Fitting a minibinder to a Phytophthora GST domain

The surface our binder covers is a stretch of helix and neighbouring loops, with exposed hydrophobic side chains bordered by charged ones. It belongs to the target, a GST N-terminal domain-containing protein from Phytophthora, and the binder is a helical miniprotein of 93 residues. The structures and outcomes described here are predictions from a structural model, unverified by measurement.

Target sequence: MADTTSQQPKLYIYDFCPFSCRARVALGLKKVKYNVIFMAFNDVATPTSLVGTKAAPIFVPVGESPFTESWDVVSYVDKHYGDSPHH

Starting binder: PPELSIEEIKARLLEAADRIDDLARRYEEKYADYNLDGEDFKEEFYAGLAQELRYNAKRLLRIARNSNDREYLEQVAVAVMAAIAEWEKWLNQ

Co-folded model of the target and the binder:
């Protein structure tokens, strides 16, 4: 009913991370609207709180638990987003 | 080698940006050379990755031009060099 701050998926990344680029490409191809959250290079606390270890990218689908591993993000995006025209 | 000056770090970032642009071109060429049905997602992936690489190259040039934060520049250099190695590896399979 009421909107929440988590109505868009979130992607947590370190700058210049090549695996994060992989996830961003997949999200762009499916035209997913999402929030990018940059973690400072020395930020270990944020990824640890989300997935239990220092990792990037971390994807948080709306209403679901965070997960990592860039190819898993690509697979998730490919399966759950896009692409059918709606009317 | 010993600790690099900020100027030397910036020179490395400029060189890295050139390498990233070259990688982007090589990814675009790989997509242009493919005429494969059934791999639509992968063909688009290469084009998208080239765009991400060009974005990263431009951002890197902006960082090198505008920052004098030594620690940050060093962190960027480490991250970018690791990224280049991965992008080259992916290009070569």
């Amino acid at each position: 009913m009421a909107d929440t701050t988590s109505q868009q998926p979130k992607l947590y990344i370190y700058d210049f991370c090549p695996f994060s680029c992989r996830a961003r490409v997949a999200l762009g191809l499916k035209k997913v609207k999402y929030n990018v959250i940059f973690m400072a290079f020395n930020d270990v606390a944020t990824p640890t709180s989300l997935v239990g270890t220092k990792a990037a990218p971390i994807f948080v689908p709306v209403g679901e638990s965070p997960f990592t591993e860039s190819w898993d993000v690509v697979s998730y995006v490919d399966k759950h987003y896009g692409d059918s025209p709606h009317h | 080698p010993p600790e690099l000056s900020i100027e030397e770090i910036k020179a490395r970032l400029l060189e890295a940006a050139d390498r990233i642009d070259d990688l982007a071109r090589r990814y675009e060429e790989k997509y242009a050379d493919y005429n494969l049905d059934g791999e639509d997602f992968k063909e688009e992936f290469y084009a998208g990755l080239a765009q991400e690489l060009r974005y990263n190259a431009k951002r890197l040039l902006r960082i090198a031009r505008n920052s004098n934060d030594r620690e940050y520049l060093e962190q960027v250099a480490v991250a970018v060099m690791a990224a280049i190695a991965e992008w080259e590896k992916w290009l070569n399979q």

At the outset, the binder's second helix runs from the target's Leu29 past Val25 to Phe16, while its third covers the target's Phe41, Pro18 and Phe19. Both chains have a Phe41, so watch whose is meant. Every change is made in the binder, and each step is compared with the current lead, the best design so far.

How does lysine 42 to arginine look for binding?

Result: Unremarkable, with predicted binding about the same. The binder's Lys42 has no lasting contact, whereas arginine reaches the target's Trp71. Its flat, charged tip suits an aromatic ring, but the contact brings no clear benefit, and the starting design remains the current lead.

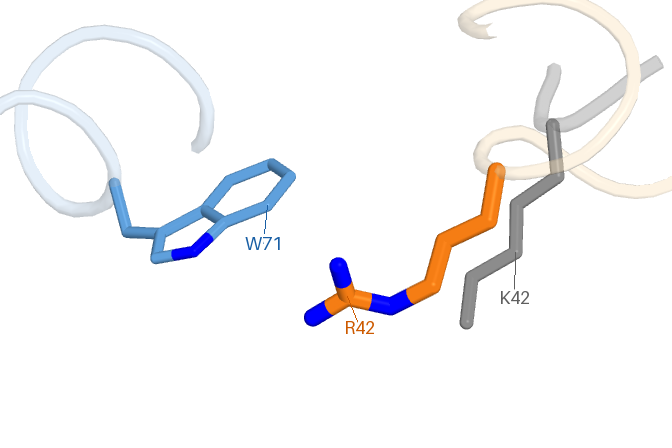
Lysine 42 to arginine beside the target's Trp71, with the old side chain gray, the new one orange and target residues blue. The close-ups each come from a single predicted structure, whose polar contacts are dashed; the text follows the consensus of the predictions, so the two can differ.

Would tryptophan 87 to tyrosine be a step backward for this binder?

Result: No, the model predicts a step forward. On the binder's third helix, Trp87 lies against the target's Pro18 and Cys21, while tyrosine keeps only Pro18. Aromatic rings sit well against proline, and the smaller one may fit more comfortably, though the contacts alone don't explain the gain. Tyr87 is carried forward.

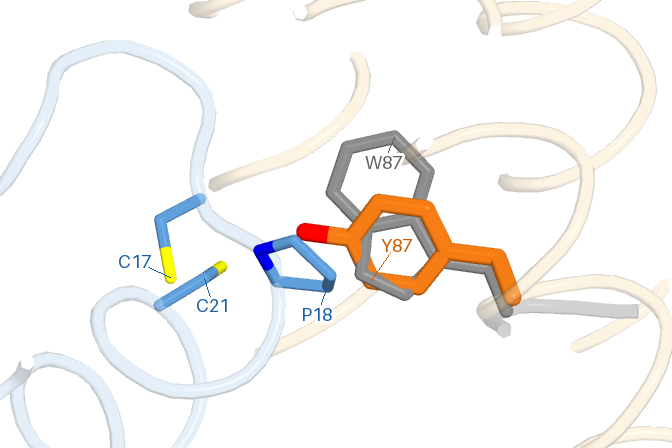
Tryptophan 87 to tyrosine, with the target's Cys17, Pro18 and Cys21.

Is binding lower or higher after phenylalanine 45 to tyrosine and tyrosine 87 to leucine?

Result: Much lower, by prediction. The model cannot place this binder reliably, so there are no new contacts to read. In the current lead, Phe45 nestles among the target's Arg22, Val25, Leu29 and Trp71, and Tyr87 covers the target's Pro18. Adding a hydroxyl at one site or removing a ring at the other could be responsible. We keep neither.

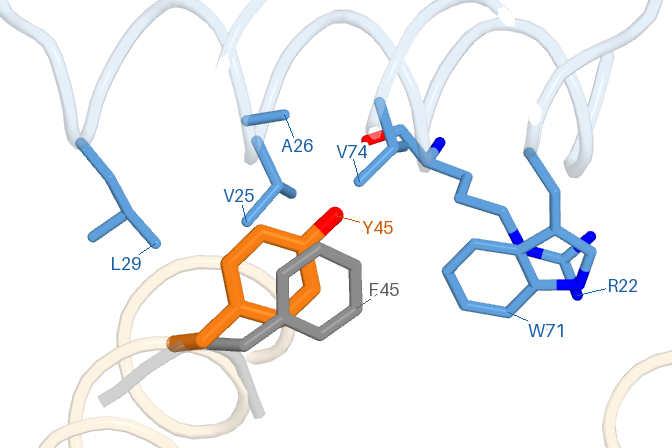
Phenylalanine 45 to tyrosine, laid onto the earlier design's pose, near the target's Arg22, Val25, Leu29 and Trp71.

How would glutamine 75 to phenylalanine and alanine 83 to leucine change the interaction with the target?

Result: They would be expected to weaken it greatly. The binder's Phe75 meets the target's Phe41, as glutamine does, and Leu83 adds the target's Phe16 to its Pro18 contact. Yet despite further gains nearby, the binder's Val76 and Ala79 lose the target's Phe41, and its Trp90 loses the target's Phe19. The extra bulk may unseat the third helix, and the pair is dropped.

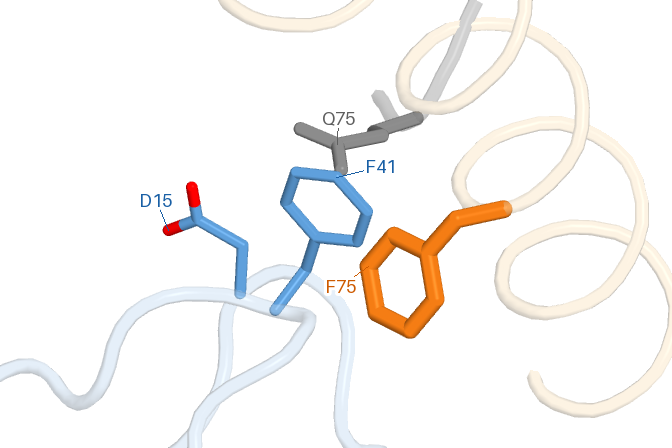
Glutamine 75 to phenylalanine, with the target's Asp15 and Phe41.

Could you tell me whether phenylalanine 41 to proline, glutamate 52 to alanine and alanine 79 to isoleucine improve affinity?

Result: No, predicted affinity drops. Proline gives up the contact between the binder's Phe41 and the target's Leu29. Alanine only grazes the target's Cys21 and Val25, where glutamate rests firmly on Cys21. Isoleucine adds the target's Phe16 to its contact with the target's Phe41. The losses may outweigh that gain, and the current lead stands.

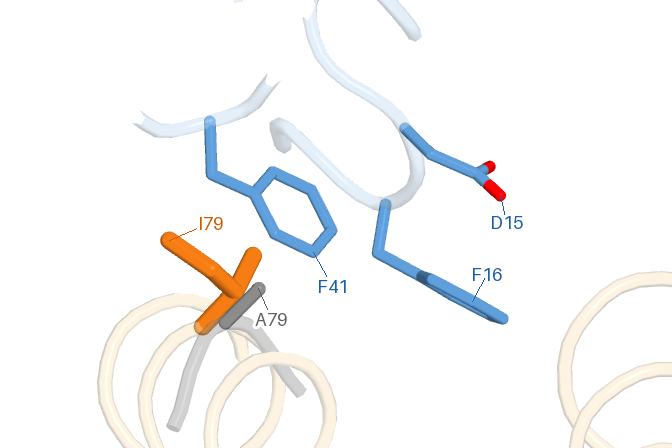
Alanine 79 to isoleucine, with the target's Asp15, Phe16 and Phe41.

What do phenylalanine 41 to tyrosine, glutamate 86 to histidine and tryptophan 90 to phenylalanine do to the interaction?

Result: They loosen it severely in the model, which finds no dependable placement. In the current lead, Phe41 meets the target's Leu29, and Glu86 and Trp90 share the target's Pro18 and Phe19, with Trp90 also reaching Arg22. A smaller ring and a lost negative charge might undermine that cluster, but we cannot separate the changes. All are discarded.

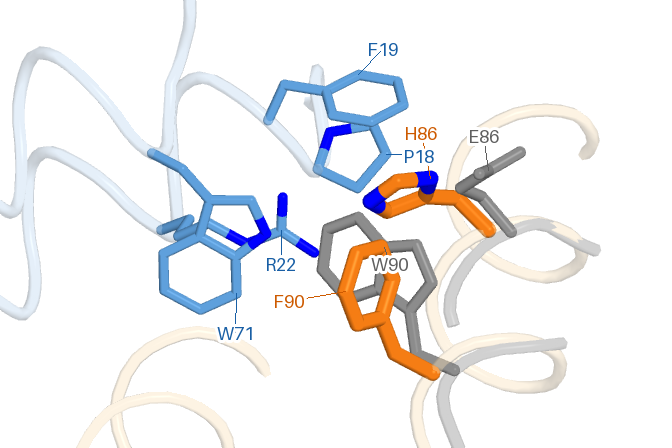
Tryptophan 90 to phenylalanine and glutamate 86 to histidine, laid onto the earlier design's pose, near the target's Pro18, Phe19, Arg22 and Trp71.

How do glutamate 44 to lysine, phenylalanine 45 to histidine and isoleucine 63 to leucine look for binding?

Result: Very poor; predicted binding deteriorates sharply, and again the binder's position is uncertain. The original residues contact the target's Leu29, the hollow beside Val25 and Trp71, and Phe16, respectively. Putting polar histidine in that largely hydrophobic hollow is a plausible cause, though it is not tested alone. Nothing is kept.

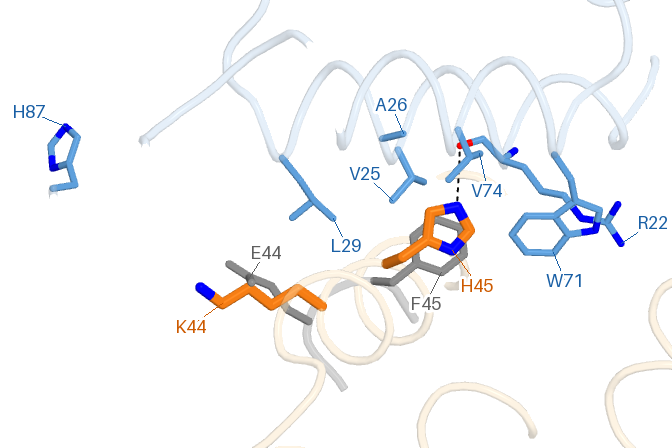
Phenylalanine 45 to histidine and glutamate 44 to lysine, with the target's Arg22, Val25, Leu29 and Trp71.

Would isoleucine 63 to valine, tyrosine 72 to tryptophan and tryptophan 90 to glutamate set this binder back?

Result: Yes, predicted binding worsens greatly. The binder's Trp72 lies more fully on the target's Phe41, and both Glu90 and Glu86 form salt bridges with the target's Arg22. But position 90 no longer covers the target's Pro18 and Phe19, and the shorter Val63 lets go of the target's Phe16, as does the binder's Asn56. Charge pairing apparently cannot repay the lost packing, and the current lead stays.

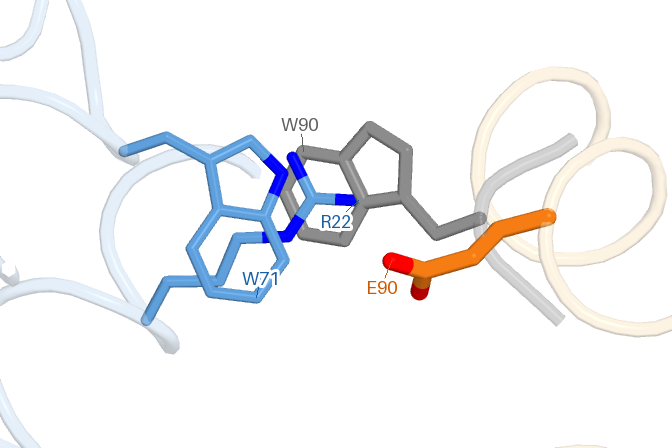
Tryptophan 90 to glutamate, with the old binder laid onto the new pose, near the target's Arg22 and Trp71.

Is binding lower or higher after phenylalanine 41 to proline and glutamate 44 to arginine?

Result: Higher, the model predicts. Both positions, early in the binder's second helix, leave the target's Leu29. Pro41 brushes the target's Val74, and Arg44 forms a salt bridge with the target's Asp78. The binder's Phe45 shifts from the target's Leu29 toward Cys21, while its Lys42 and Glu52 pick up the target's Trp71 and Arg24. The new charge pair may help reseat the helix, though neither change is isolated. Both are carried forward.

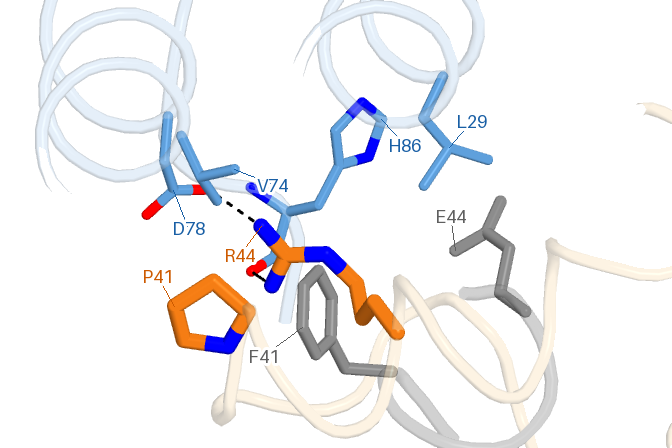
Glutamate 44 to arginine and phenylalanine 41 to proline, with the old binder laid onto the new pose, near the target's Leu29, Val74 and Asp78.

How would lysine 42 to arginine and phenylalanine 45 to tyrosine change the interaction?

Result: They would weaken it, by prediction. The binder's Arg42 lies on the target's Trp71 just as lysine does. Tyr45 retains the target's Arg22, Val25 and Trp71 but loses Cys21. Since the arginine makes little difference in the first step, suspicion falls on the tyrosine. We keep the current lead.

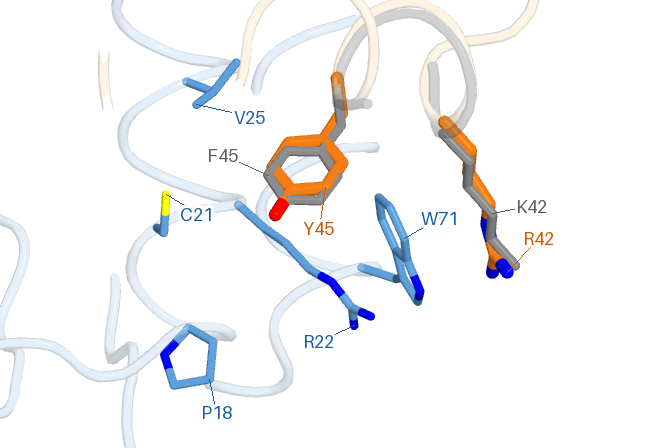
Phenylalanine 45 to tyrosine and lysine 42 to arginine, with the target's Cys21, Arg22, Val25 and Trp71.

Can you tell me whether glutamate 39 to proline and phenylalanine 45 to tyrosine improve affinity?

Result: No, computed affinity falls. In the binder's loop, proline gives up a faint contact with the target's His86, and Tyr45 again misses the target's Cys21. The binder's Glu52 also leaves the target's Arg24, and its Arg44 approaches the like-charged Lys30 of the target. Tyrosine is the common thread with the previous step, and this pair is set aside too.

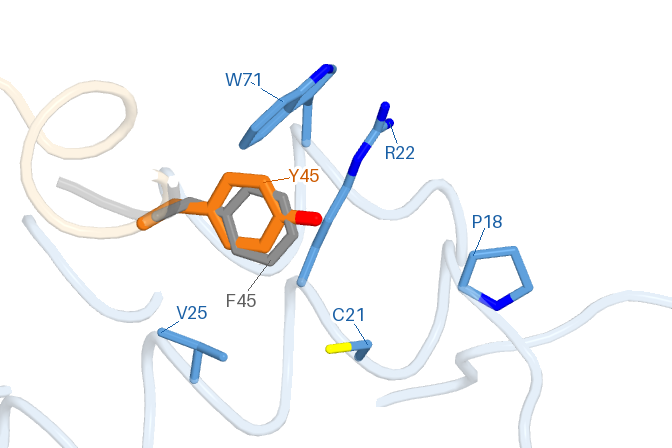
Phenylalanine 45 to tyrosine, with the target's Pro18, Cys21, Arg22, Val25 and Trp71.

What does phenylalanine 45 to tyrosine do to the interaction on its own?

Result: It loosens the modelled interaction greatly. The ring still meets the target's Arg22, Val25 and Trp71, and still loses Cys21. The only chemical difference is a hydroxyl, which probably lacks room or a hydrogen-bond partner in this hollow. The contacts don't explain why the penalty is larger here than in the two preceding steps. The binder keeps Phe45.

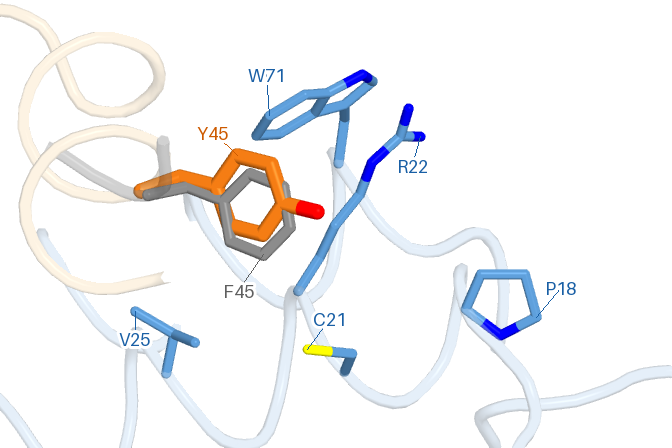
Phenylalanine 45 to tyrosine as a lone change, with the target's Pro18, Cys21, Arg22, Val25 and Trp71.

How does leucine 14 to arginine look for binding?

Result: Unremarkable; predicted binding barely moves. This position is on the binder's first helix, and neither side chain makes lasting contact with the target, which probably explains the indifference. Elsewhere, the binder's Arg59 gains the target's Phe16 and its Glu52 loses the target's Arg24. Leucine stays.

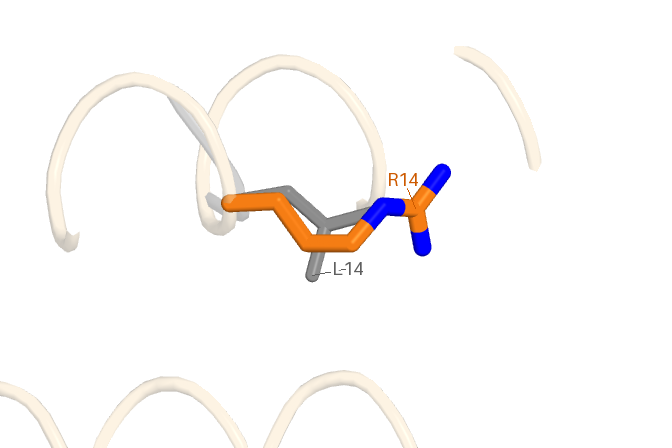
Leucine 14 to arginine, with no target residue close enough to be drawn.

Would glycine 38 to serine, glutamate 39 to proline and glycine 48 to valine be a step backward?

Result: No, a step forward in predicted binding. The binder's Gly48 hardly reaches the target's Val25, whereas valine supplies a hydrophobic side chain that rests on it. In the loop, Ser38 stays clear of the target and Pro39 skims the target's Asp78, so they may act through loop shape. The binder's Pro41 settles on the target's Val74, and its Arg44 gains the target's Leu29 while nearing Lys30, although its Glu52 and Val76 lose the target's Arg24 and Phe16. Filling the gap at Val25 is an attractive explanation, but the credit belongs to the set, and all three are carried forward.

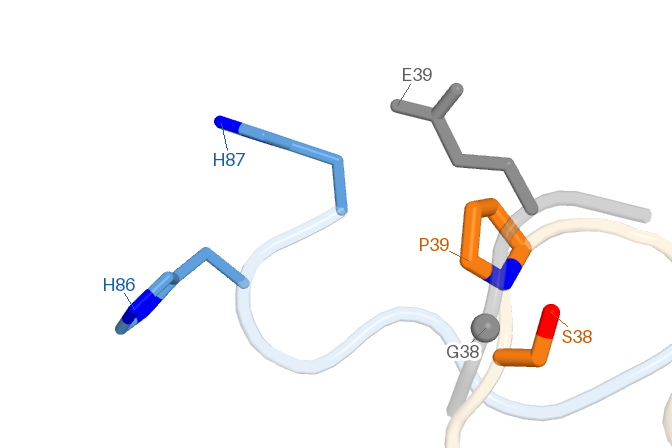
Glutamate 39 to proline and glycine 38 to serine, with the target's His86 and His87.

Is binding lower or higher after lysine 42 to arginine and arginine 59 to lysine?

Result: Neither; it is predicted to be essentially the same. The binder's position 42 still lies on the target's Trp71, and Lys59 preserves both the salt bridge to the target's Asp15 and the contact with Phe16. Either long, positive side chain seems to serve, so the current lead is unchanged.

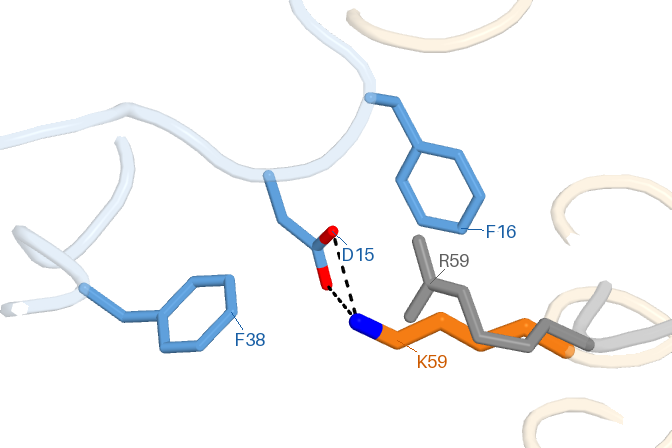
Arginine 59 to lysine, with the target's Asp15, Phe16 and Phe38.

How would valine 48 to tryptophan and tryptophan 90 to tyrosine change the interaction?

Result: They would weaken it greatly, according to the model. The binder's Trp48 spreads from the target's Val25 onto Leu29, which the binder's Arg44 loses. Tyr90 leaves the target's Pro18 and only skims Phe19 and Arg22. Crowding at one site, thin coverage at the other, or both could be to blame. Neither change is kept.

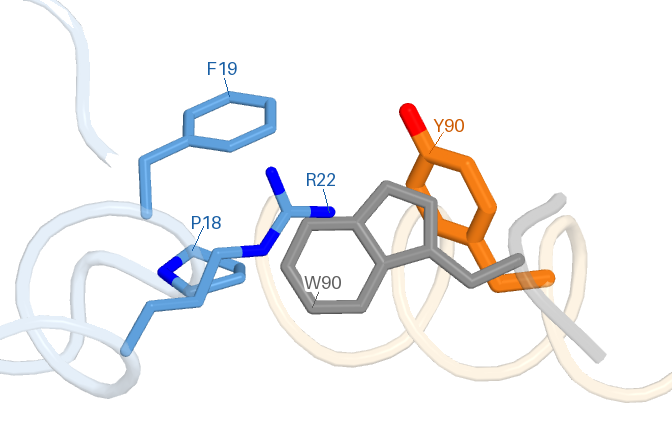
Tryptophan 90 to tyrosine, with the target's Pro18, Phe19 and Arg22.

Would you tell me whether lysine 42 to arginine and alanine 79 to valine improve affinity?

Result: No, predicted affinity is steady. The binder's Arg42 keeps the target's Trp71, and Val79 meets the target's Phe41 as alanine does. There seems to be room for a little more bulk here but no reward for it, and the current lead stands.

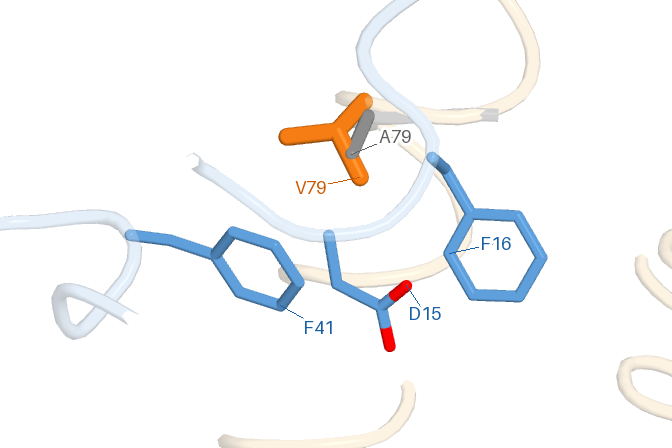
Alanine 79 to valine, with the target's Asp15, Phe16 and Phe41.

What do leucine 36 to valine, leucine 49 to isoleucine and isoleucine 63 to leucine do to the interaction?

Result: Nothing notable; the modelled interaction holds. The binder's Val36 keeps the target's Leu29, Leu63 keeps the target's Phe16, and Ile49 gives up only a faint contact with the target's Cys21. The binder's Val76 also regains the target's Phe16. These similar hydrophobic side chains appear to do much the same work, and the current lead is retained.

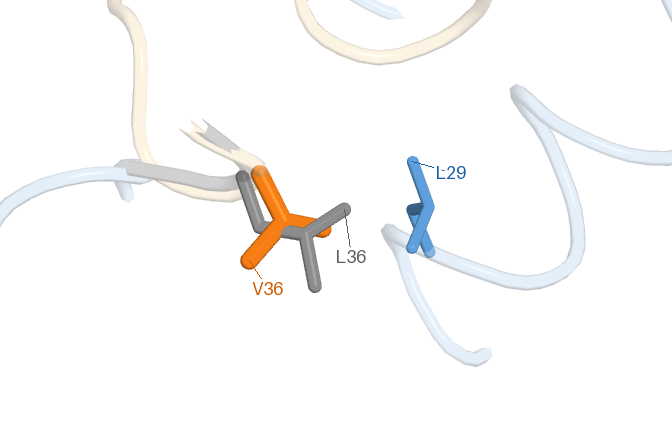
Leucine 36 to valine, beside the target's Leu29.

The best design overall is therefore that lead, carrying Ser38, Pro39, Pro41, Arg44, Val48 and Tyr87. It is predicted to bind far better than the starting binder, and the model is confident of its interface.

Final binder: PPELSIEEIKARLLEAADRIDDLARRYEEKYADYNLDSPDPKERFYAVLAQELRYNAKRLLRIARNSNDREYLEQVAVAVMAAIAEYEKWLNQ

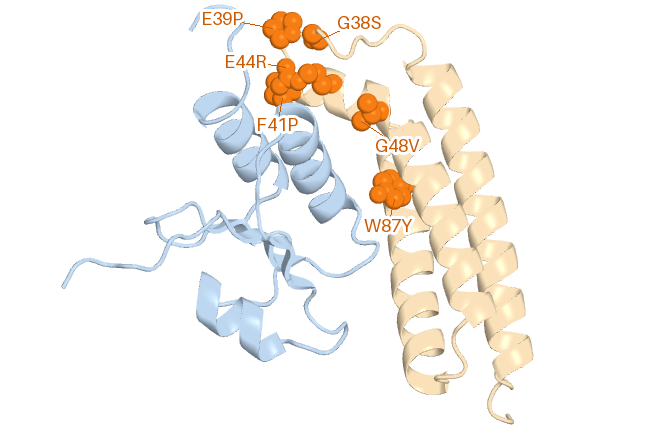
The whole final complex, with the target pale blue, the binder pale orange and the side chains that differ from the start as orange spheres.

So what does this target want from a binder? The predictions favor phenylalanine at binder position 45, among the target's Cys21, Arg22, Val25 and Trp71, with a modest hydrophobic neighbour such as Val48 on the target's Val25. Over the target's Pro18, they favor tyrosine at binder position 87 and the broad ring of Trp90, which also covers the target's Phe19 and Arg22. The binder's Leu60, Ile63 and Val80 give the target's Phe16 hydrophobic company, while its Tyr72, Gln75, Val76 and Ala79 surround the target's Phe41.

Around that core, the favored design pairs the binder's Arg44, helped perhaps by Pro41, with the target's Asp78, and its Glu52 with the target's Arg24. Lysine or arginine serves at binder position 59, facing the target's Asp15, and at 42, facing the target's Trp71.

Above all, the predictions discourage a hydroxyl on the ring at binder position 45. With less certainty, because these changes come only in combinations, they also argue against histidine there, replacing Trp90, enlarging positions 75 and 83 together, and putting a large ring at 48.